Design review of a minibinder against cytochrome C

The target was cytochrome C from Pseudomonadota.

Target sequence: MKKQLYFLAPMLLIFASHYSNSADDTRQWVKLPEKMQHHMLSNMRDHLVTINQILIYMSNDQLDKAADLAEDRLGMTSLESHGASHMAGFMPEGMKKAGSRMHHAASQFALKVEEGELIPAYKALTKVTTACISCHSAYRIH

Starting binder sequence: NEDEAFDNLTEEEAAMFAEAYKILRKIYKKLKAKNGGRPTPEQLAYARALVEFADKDVEKFLKLIG

Predicted complex (target, then binder):
């Protein structure tokens, strides 16, 4: 009876680990302090909302609003508000590089959309989303 | 292309780039307003050169342009 109870407990833990384990997930797990993880996840949701709103503005020919939003929420201006140097100490080099590329690409997009040509603006926006993909395809924080 | 110097920005450097891009956006908006919504090719070349300058040496950009 004790031996079967021991067997069931390990088997249950193995199954639970297997189901919740990311064994097929090849992304590098980035372990962040809990508050920093929550902040990062909140920022990632906010980035998705921002990209969607940029697309809405571009679809409505509101290019100045798209530029302002991109710079303020995603661009180099957004680095000023978050103590980015504090968070950088917990991130792998490739993750920091992807973040820098995203912020710089967003500032470039903001200027490109101000130029008024829609196709070049979409090309610049793809550089922003490519930086997002490079990080999200390589790293996980959950 | 991407500048690896952005990988390790201090708070001071981040503030300088934030200011530089605010200035650059104002320049772009001014050029657009002057021409009824579109800069000329020459104005675009000038504005793009300023962007490249800011990316290479933001402190010098702010001293000379800001």

All structures and binding outcomes described here were computed predictions, not measurements.

Round 1 took the starting design as the reference and made L44P in binder helix 3, where the leucine lay against target E115. The binder bearing L44P was predicted to hold the target far less well than the reference. No reliable bound arrangement emerged. Proline lacks a backbone amide hydrogen and fits poorly within helices, so it may have distorted helix 3 as well as removing the leucine's contact.

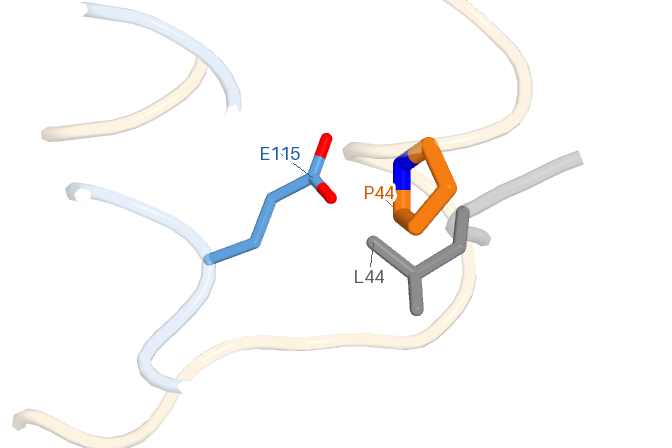
L44P is shown with the old side chain in gray, the new one in orange and target E115 in blue. Dashes in these pictures mark polar contacts in a single prediction; the discussion ignores those that don't recur across predictions.

Round 2 combined R25Y in helix 2 with L44F and D55S in helix 3. Binder R25 had touched target E71 and L111 and formed a salt bridge with D68, binder L44 had met target E115, and binder D55 had hydrogen-bonded to target H104 and Q108. With these substitutions, binding was expected to be severely compromised. The variant could not be placed with confidence. Losing the charge pair or the hydrogen bonds could have been responsible, but no substitution could be singled out.

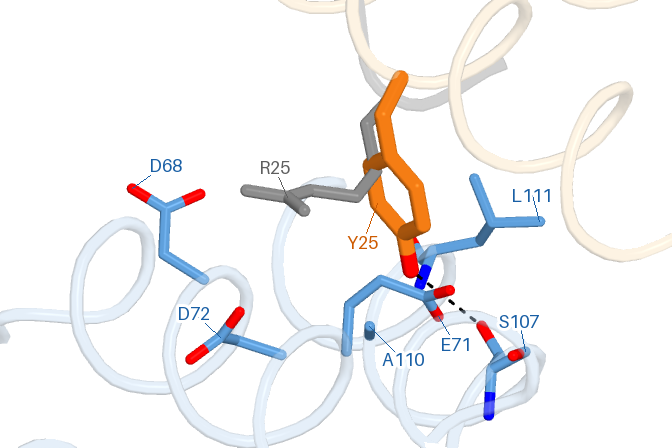
R25Y is shown with target D68, E71, D72 and L111.

Round 3 made F6Q in helix 1, where the phenylalanine rested on target H104 and had a backbone hydrogen bond to target S100. In the model, F6Q appeared to leave the binder no better or worse at binding, and it was not kept. Q6 still touched target H104 but lacked the hydrogen bond, while binder N8 gained contact with target K97. An aromatic ring therefore seemed dispensable here.

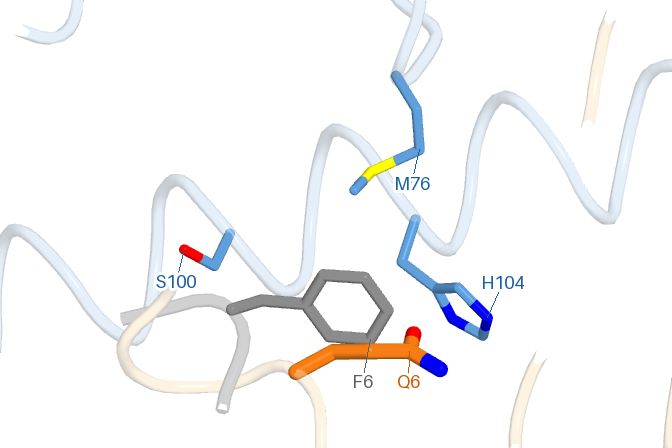
F6Q is shown with target M76, S100 and H104.

Round 4 made Y28V in helix 2. The tyrosine had lain across target L111, E114 and E115, hydrogen-bonding to the last. Against the reference, the predicted outcome was a large loss. The model settled on no dependable complex. Valine is short, has no hydroxyl and is less suited to helices, so it probably could not reproduce the tyrosine's broad, partly polar contact.

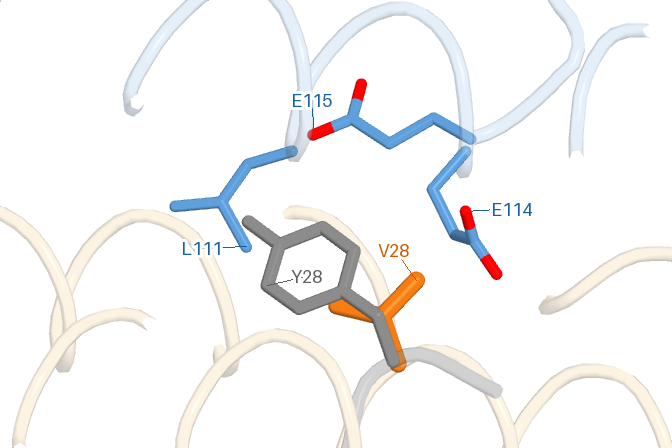
Y28V is shown with target L111, E114 and E115.

Round 5 joined Y28V to A14E in helix 2 and R48I in helix 3. Binder A14 had only grazed target M76 and L79, while binder R48 had sat near target K112 and formed a salt bridge with E115, also the tyrosine's partner. Predicted affinity was greatly reduced. The binder's position was uncertain, and since Y28V alone had caused a large loss, little could be learned about the other two substitutions.

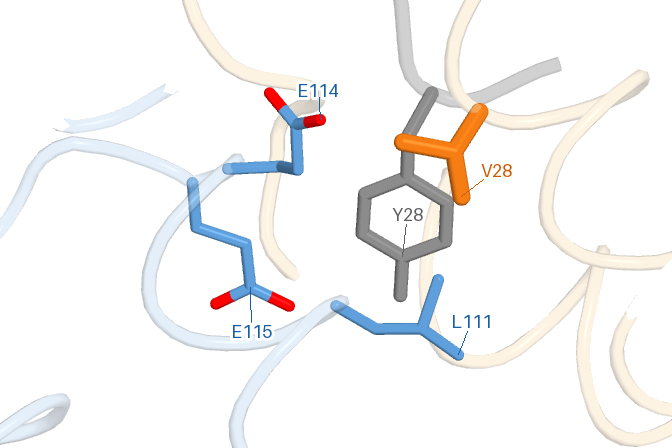
Y28V is shown with target L111, E114 and E115, with the variant overlaid on the reference pose.

Round 6 combined D7E in helix 1, K32E in helix 2 and L44F. Binder D7 had touched target K97, binder K32 had formed salt bridges with target D64 and E114, and binder L44 had leaned on target E115. Computed binding strength seemed far lower than for the reference. No trustworthy contacts could be read. Repulsion between the new E32 and the target's acidic side chains was a plausible cause, though it was not isolated.

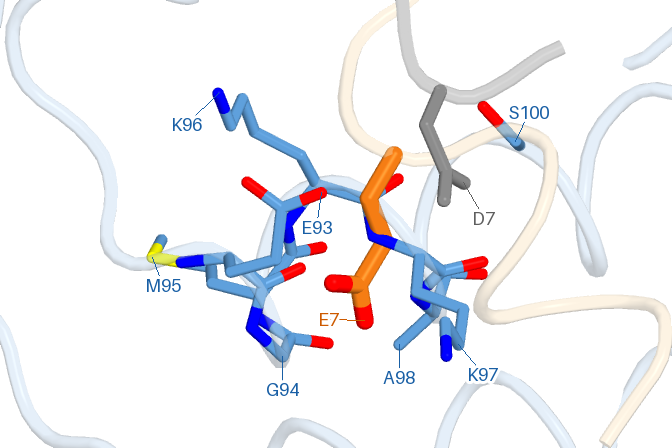
D7E is shown with target K97 and its neighbors, with the variant overlaid on the reference pose.

Round 7 made R48V, replacing the arginine that paired with target E115 but lay close to the like-charged target K112. The binder carrying R48V was predicted to stick much more weakly than the reference. It found no well-defined place on the target. The salt bridge may have outweighed any repulsion from the lysine, although the branched valine could also have unsettled helix 3.

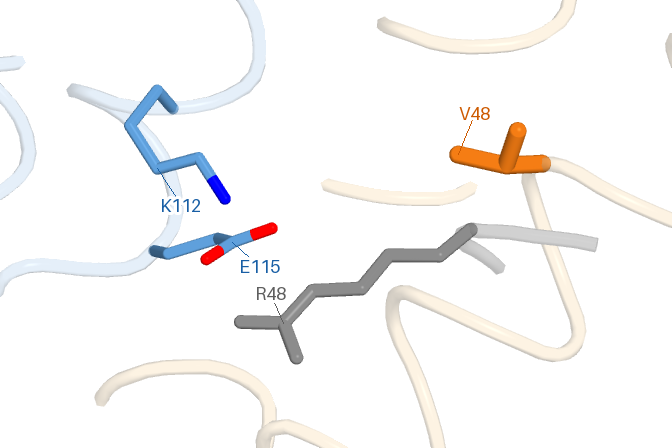
R48V is shown with target K112 and E115, with the variant overlaid on the reference pose.

Round 8 combined A5K in helix 1, A14K in helix 2 and R38N in the loop after it. Binder A5 had no consistent partner, A14 had brushed target M76 and L79, and binder R38 had formed a salt bridge with target E117. With these substitutions, binding was expected to improve, and the variant became the reference. K14 settled against target L79, while binder K5 and N38 made no lasting contact. The lysine's long hydrocarbon stem may have reached a nonpolar surface that alanine could scarcely touch, but the gain could only be assigned to the set as a whole.

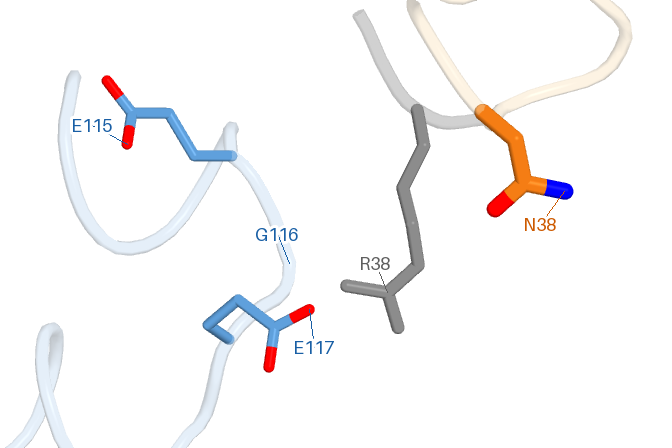
R38N is shown with target E115, G116 and E117.

Round 9 made D7E, Y28S and K32R. In the new reference, binder D7 touched target K97 and paired with R101, binder Y28 covered target L111, E114 and E115, and binder K32 bridged target D64 and E114. In the model, these substitutions appeared to leave the binder far worse at binding. The complex was too uncertain to interpret. Removal of the tyrosine ring was a likely contributor, given Y28V, but the other substitutions could have mattered too.

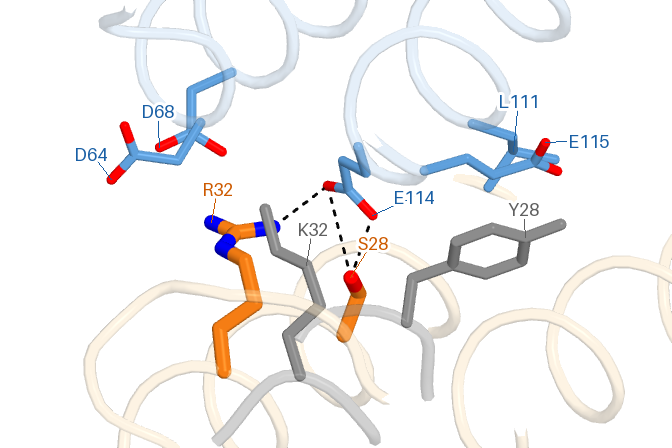
K32R and Y28S are shown with target D64, D68, L111, E114 and E115.

Round 10 combined F6N with the helix 2 substitutions F17S and K22Q. The original residues had rested on target H104, M76 and T77, respectively. Relative to the reference, the computed result was a heavy loss. No convincing binding mode was found. Because position 6 had tolerated glutamine, loss of the nonpolar contact between binder F17 and target M76 was a reasonable suspect, though F17S was not tested alone.

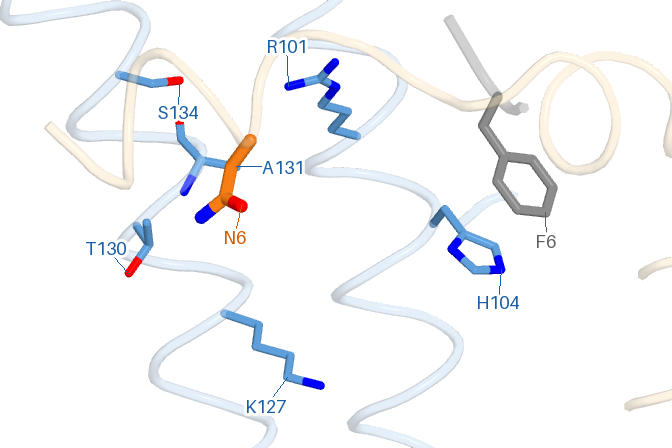
F6N is shown with target residues including R101 and H104, with the variant overlaid on the reference pose.

Round 11 made Y21S, K22L and R25E, all in helix 2. Binder Y21 had nestled among target M76, H104, S107 and L111, hydrogen-bonding to H104 and Q108. Binder K22 had touched target T77, and binder R25 had formed salt bridges with target D68 and E114. Modelled affinity was severely compromised. The binder had no reliable placement. Removing a well-embedded ring and facing acidic residues with another acid both seemed costly, but their effects could not be separated.

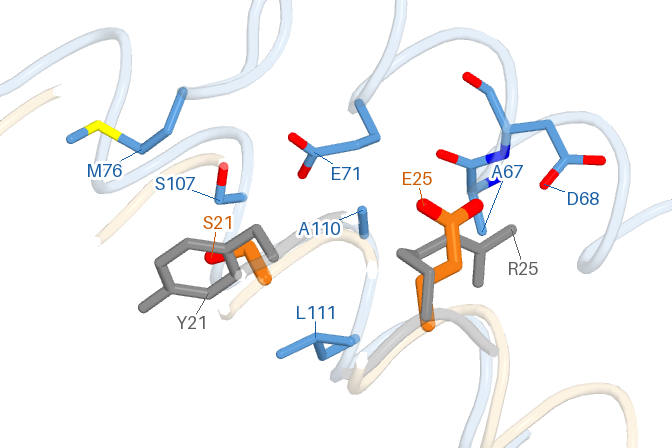
Y21S and R25E are shown with target D68, E71, M76, S107 and L111, with the variant overlaid on the reference pose.

Round 12 combined F6S, F17L and, also in helix 2, L24W. The old side chains had contacted target H104, M76 and L111, respectively. Predicted binding strength fell far below that of the reference. The model offered no dependable view of the new contacts. Tryptophan may have crowded target L111, or the smaller residues at binder positions 6 and 17 may have left gaps.

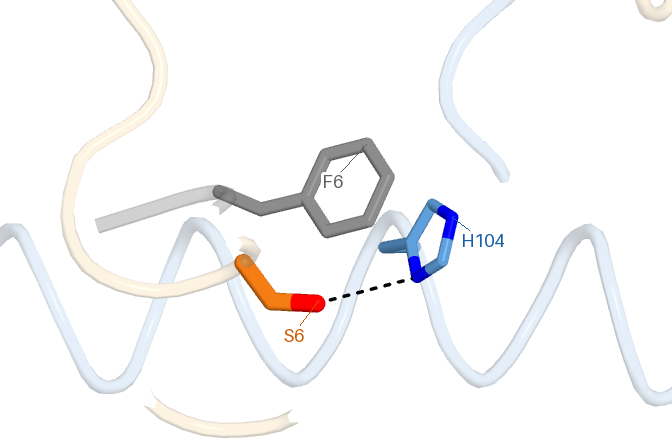
F6S is shown with target H104.

Round 13 made K32R alone. Besides its salt bridges with target D64 and E114, the lysine had lain against E114 and hydrogen-bonded to its backbone. The binder bearing K32R was predicted to grip the target far less well than the reference. Arginine kept the salt bridges and the hydrogen bond but lost the close packing. Elsewhere, binder K14 left target L79, binder Y21 lost its hydrogen bond to target Q108, and binder D55 no longer pressed against target H104. Binder F6 and K14 gained contacts with target S100, as did binder A18 with target M76. The bulkier arginine may have shifted the whole binder, which suggested that charge alone was insufficient here.

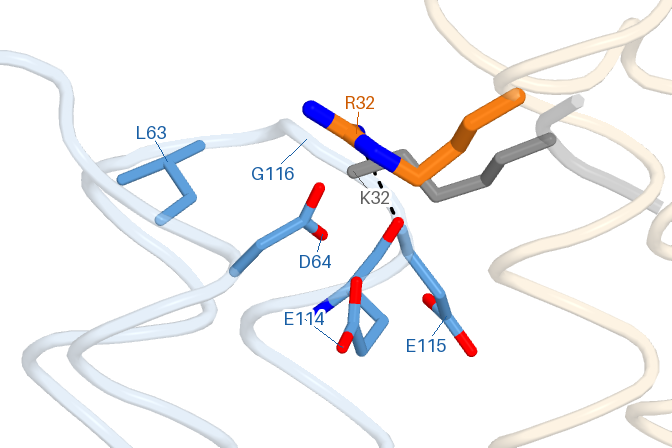
K32R is shown with target D64, E114 and their neighbors.

Round 14 made P39Y in the loop between helices 2 and 3, where the proline had no regular contact with the target. With this substitution, binding was expected to be stronger, and the variant became the reference. Y39 lay against target E115, and binder E11 gained contact with target S85, although binder K32 lost its hydrogen bond to the backbone of target E114. The ring probably helped by extending the surface that binder Y28, L44 and R48 already formed around target E115.

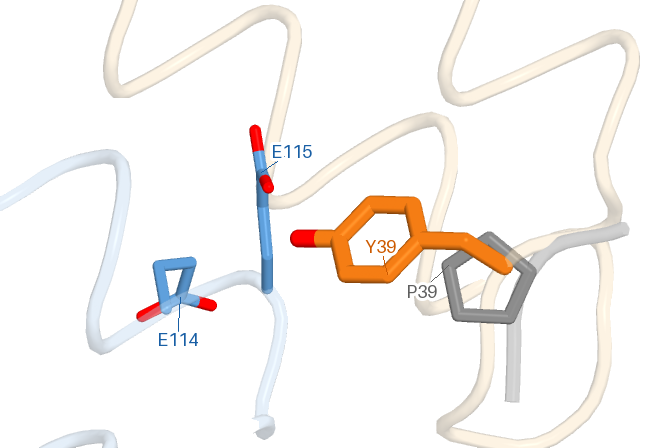
P39Y is shown with target E114 and E115.

Round 15 combined D7E with K56D in helix 3 and I65F in helix 4. Of the old residues, only D7 had consistently engaged the target, at K97 and R101. In the model, the variant appeared to bind about as well as the reference, which was retained. E7 preserved those interactions and also lay along target R101, while binder D56 and F65 found no stable partner. Binder K14 gained contact with target M76, but binder E11 and D55 lost their packing against target S85 and H104, respectively. D7E thus seemed an unlikely cause of the losses in rounds 6 and 9.

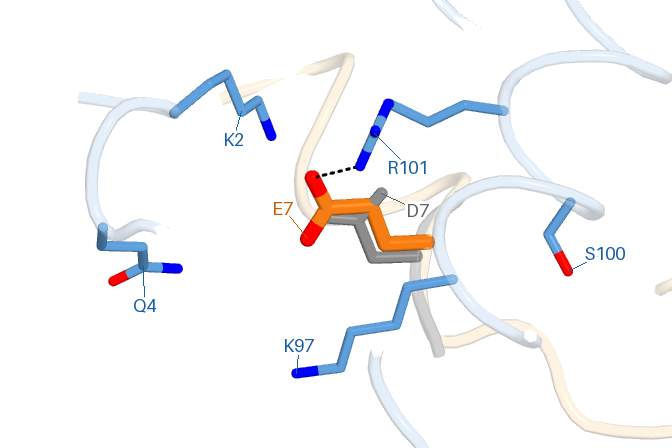
D7E is shown with target residues including K97, S100 and R101.

Round 16 made E2N at the start of helix 1, where the glutamate had no persistent target contact. Compared with the reference, the predicted outcome was a wash, and E2N was not carried forward. The asparagine did not engage the target either, which probably explained why removing the charge mattered so little.

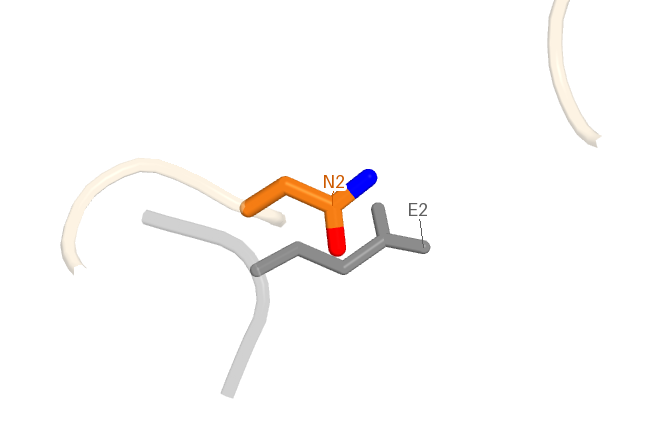
E2N is shown with no target residue near enough to draw.

Round 17 made E52K in helix 3, reversing the charge of a residue with no regular target partner. Predicted affinity was essentially unaltered, and the reference stood. K52 made no lasting contact, and although binder R25 lost its packing against target D68, that change apparently cost little.

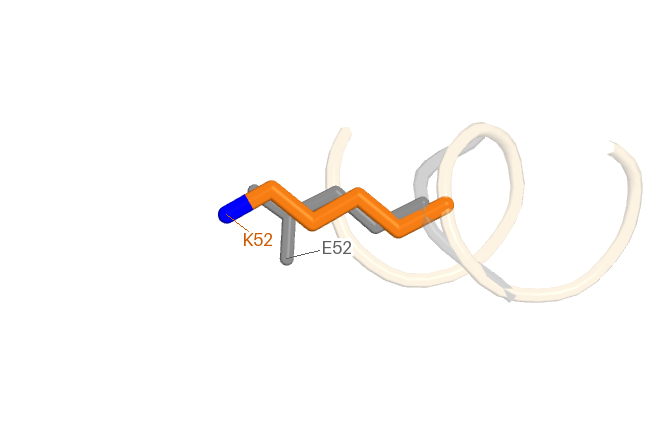
E52K is shown with no target residue within drawing range.

Round 18 made K60A in helix 4, where the lysine had no sustained contact with the target. Computed binding strength seemed level with the reference, and the substitution was not adopted. A60 likewise stayed out of the interface. Binder E11 lost contact with target S85, as in round 15, suggesting that this interaction contributed little.

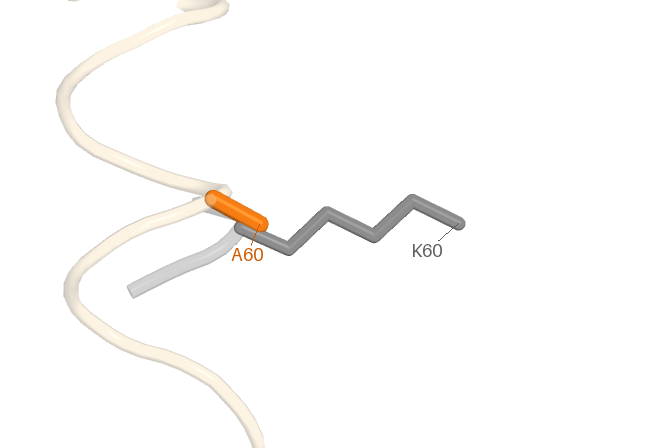
K60A is shown with no target residue close enough to include.

The best design was the one from round 14, carrying A5K, A14K, R38N and P39Y. It was predicted to bind far better than the starting design, and its interface was modelled with confidence.

Final binder sequence: NEDEKFDNLTEEEKAMFAEAYKILRKIYKKLKAKNGGNYTPEQLAYARALVEFADKDVEKFLKLIG

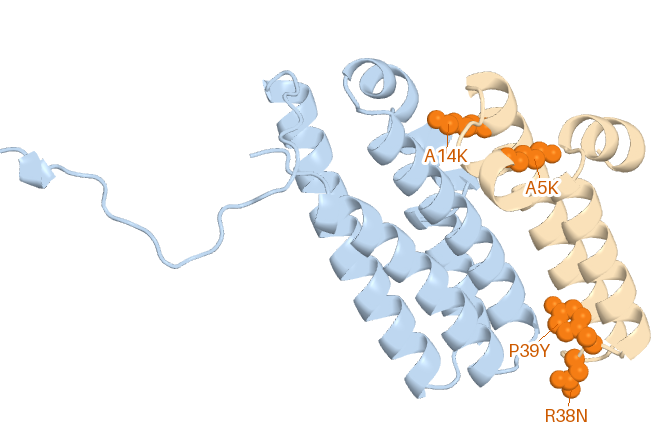
The whole final complex is shown with the target in pale blue, the binder in pale orange and the side chains that differ from the start as orange spheres.

Overall, the predictions favored a binder whose helix 2 presented aromatic and nonpolar side chains to target M76, H104 and L111. Binder F17, Y21, L24 and Y28 formed this face, supported from helix 3 by V51 and by the hydrogen bonds of D55 to target H104 and Q108. Of these positions, only 28 was changed alone, so the case for its tyrosine was the firmest. Beside this face, the target's acidic D64, D68, D72, E114 and E115 were met by binder R25, K29, K32 and R48, with lysine strongly preferred over arginine at 32 and arginine over valine at 48.

The predicted gains came from the edges of the interface, with a tyrosine at binder position 39 against target E115 and a set of substitutions that included a lysine at 14 against target L79. Binder position 6 accepted glutamine, and the changes tried at 2, 52 and 60, or at 7, 56 and 65 together, made little difference. The predictions argued against proline at 44, small residues at 28 and, less conclusively, shrinking the other helix 2 aromatics, enlarging L24 or placing acidic side chains opposite the target's acidic patch.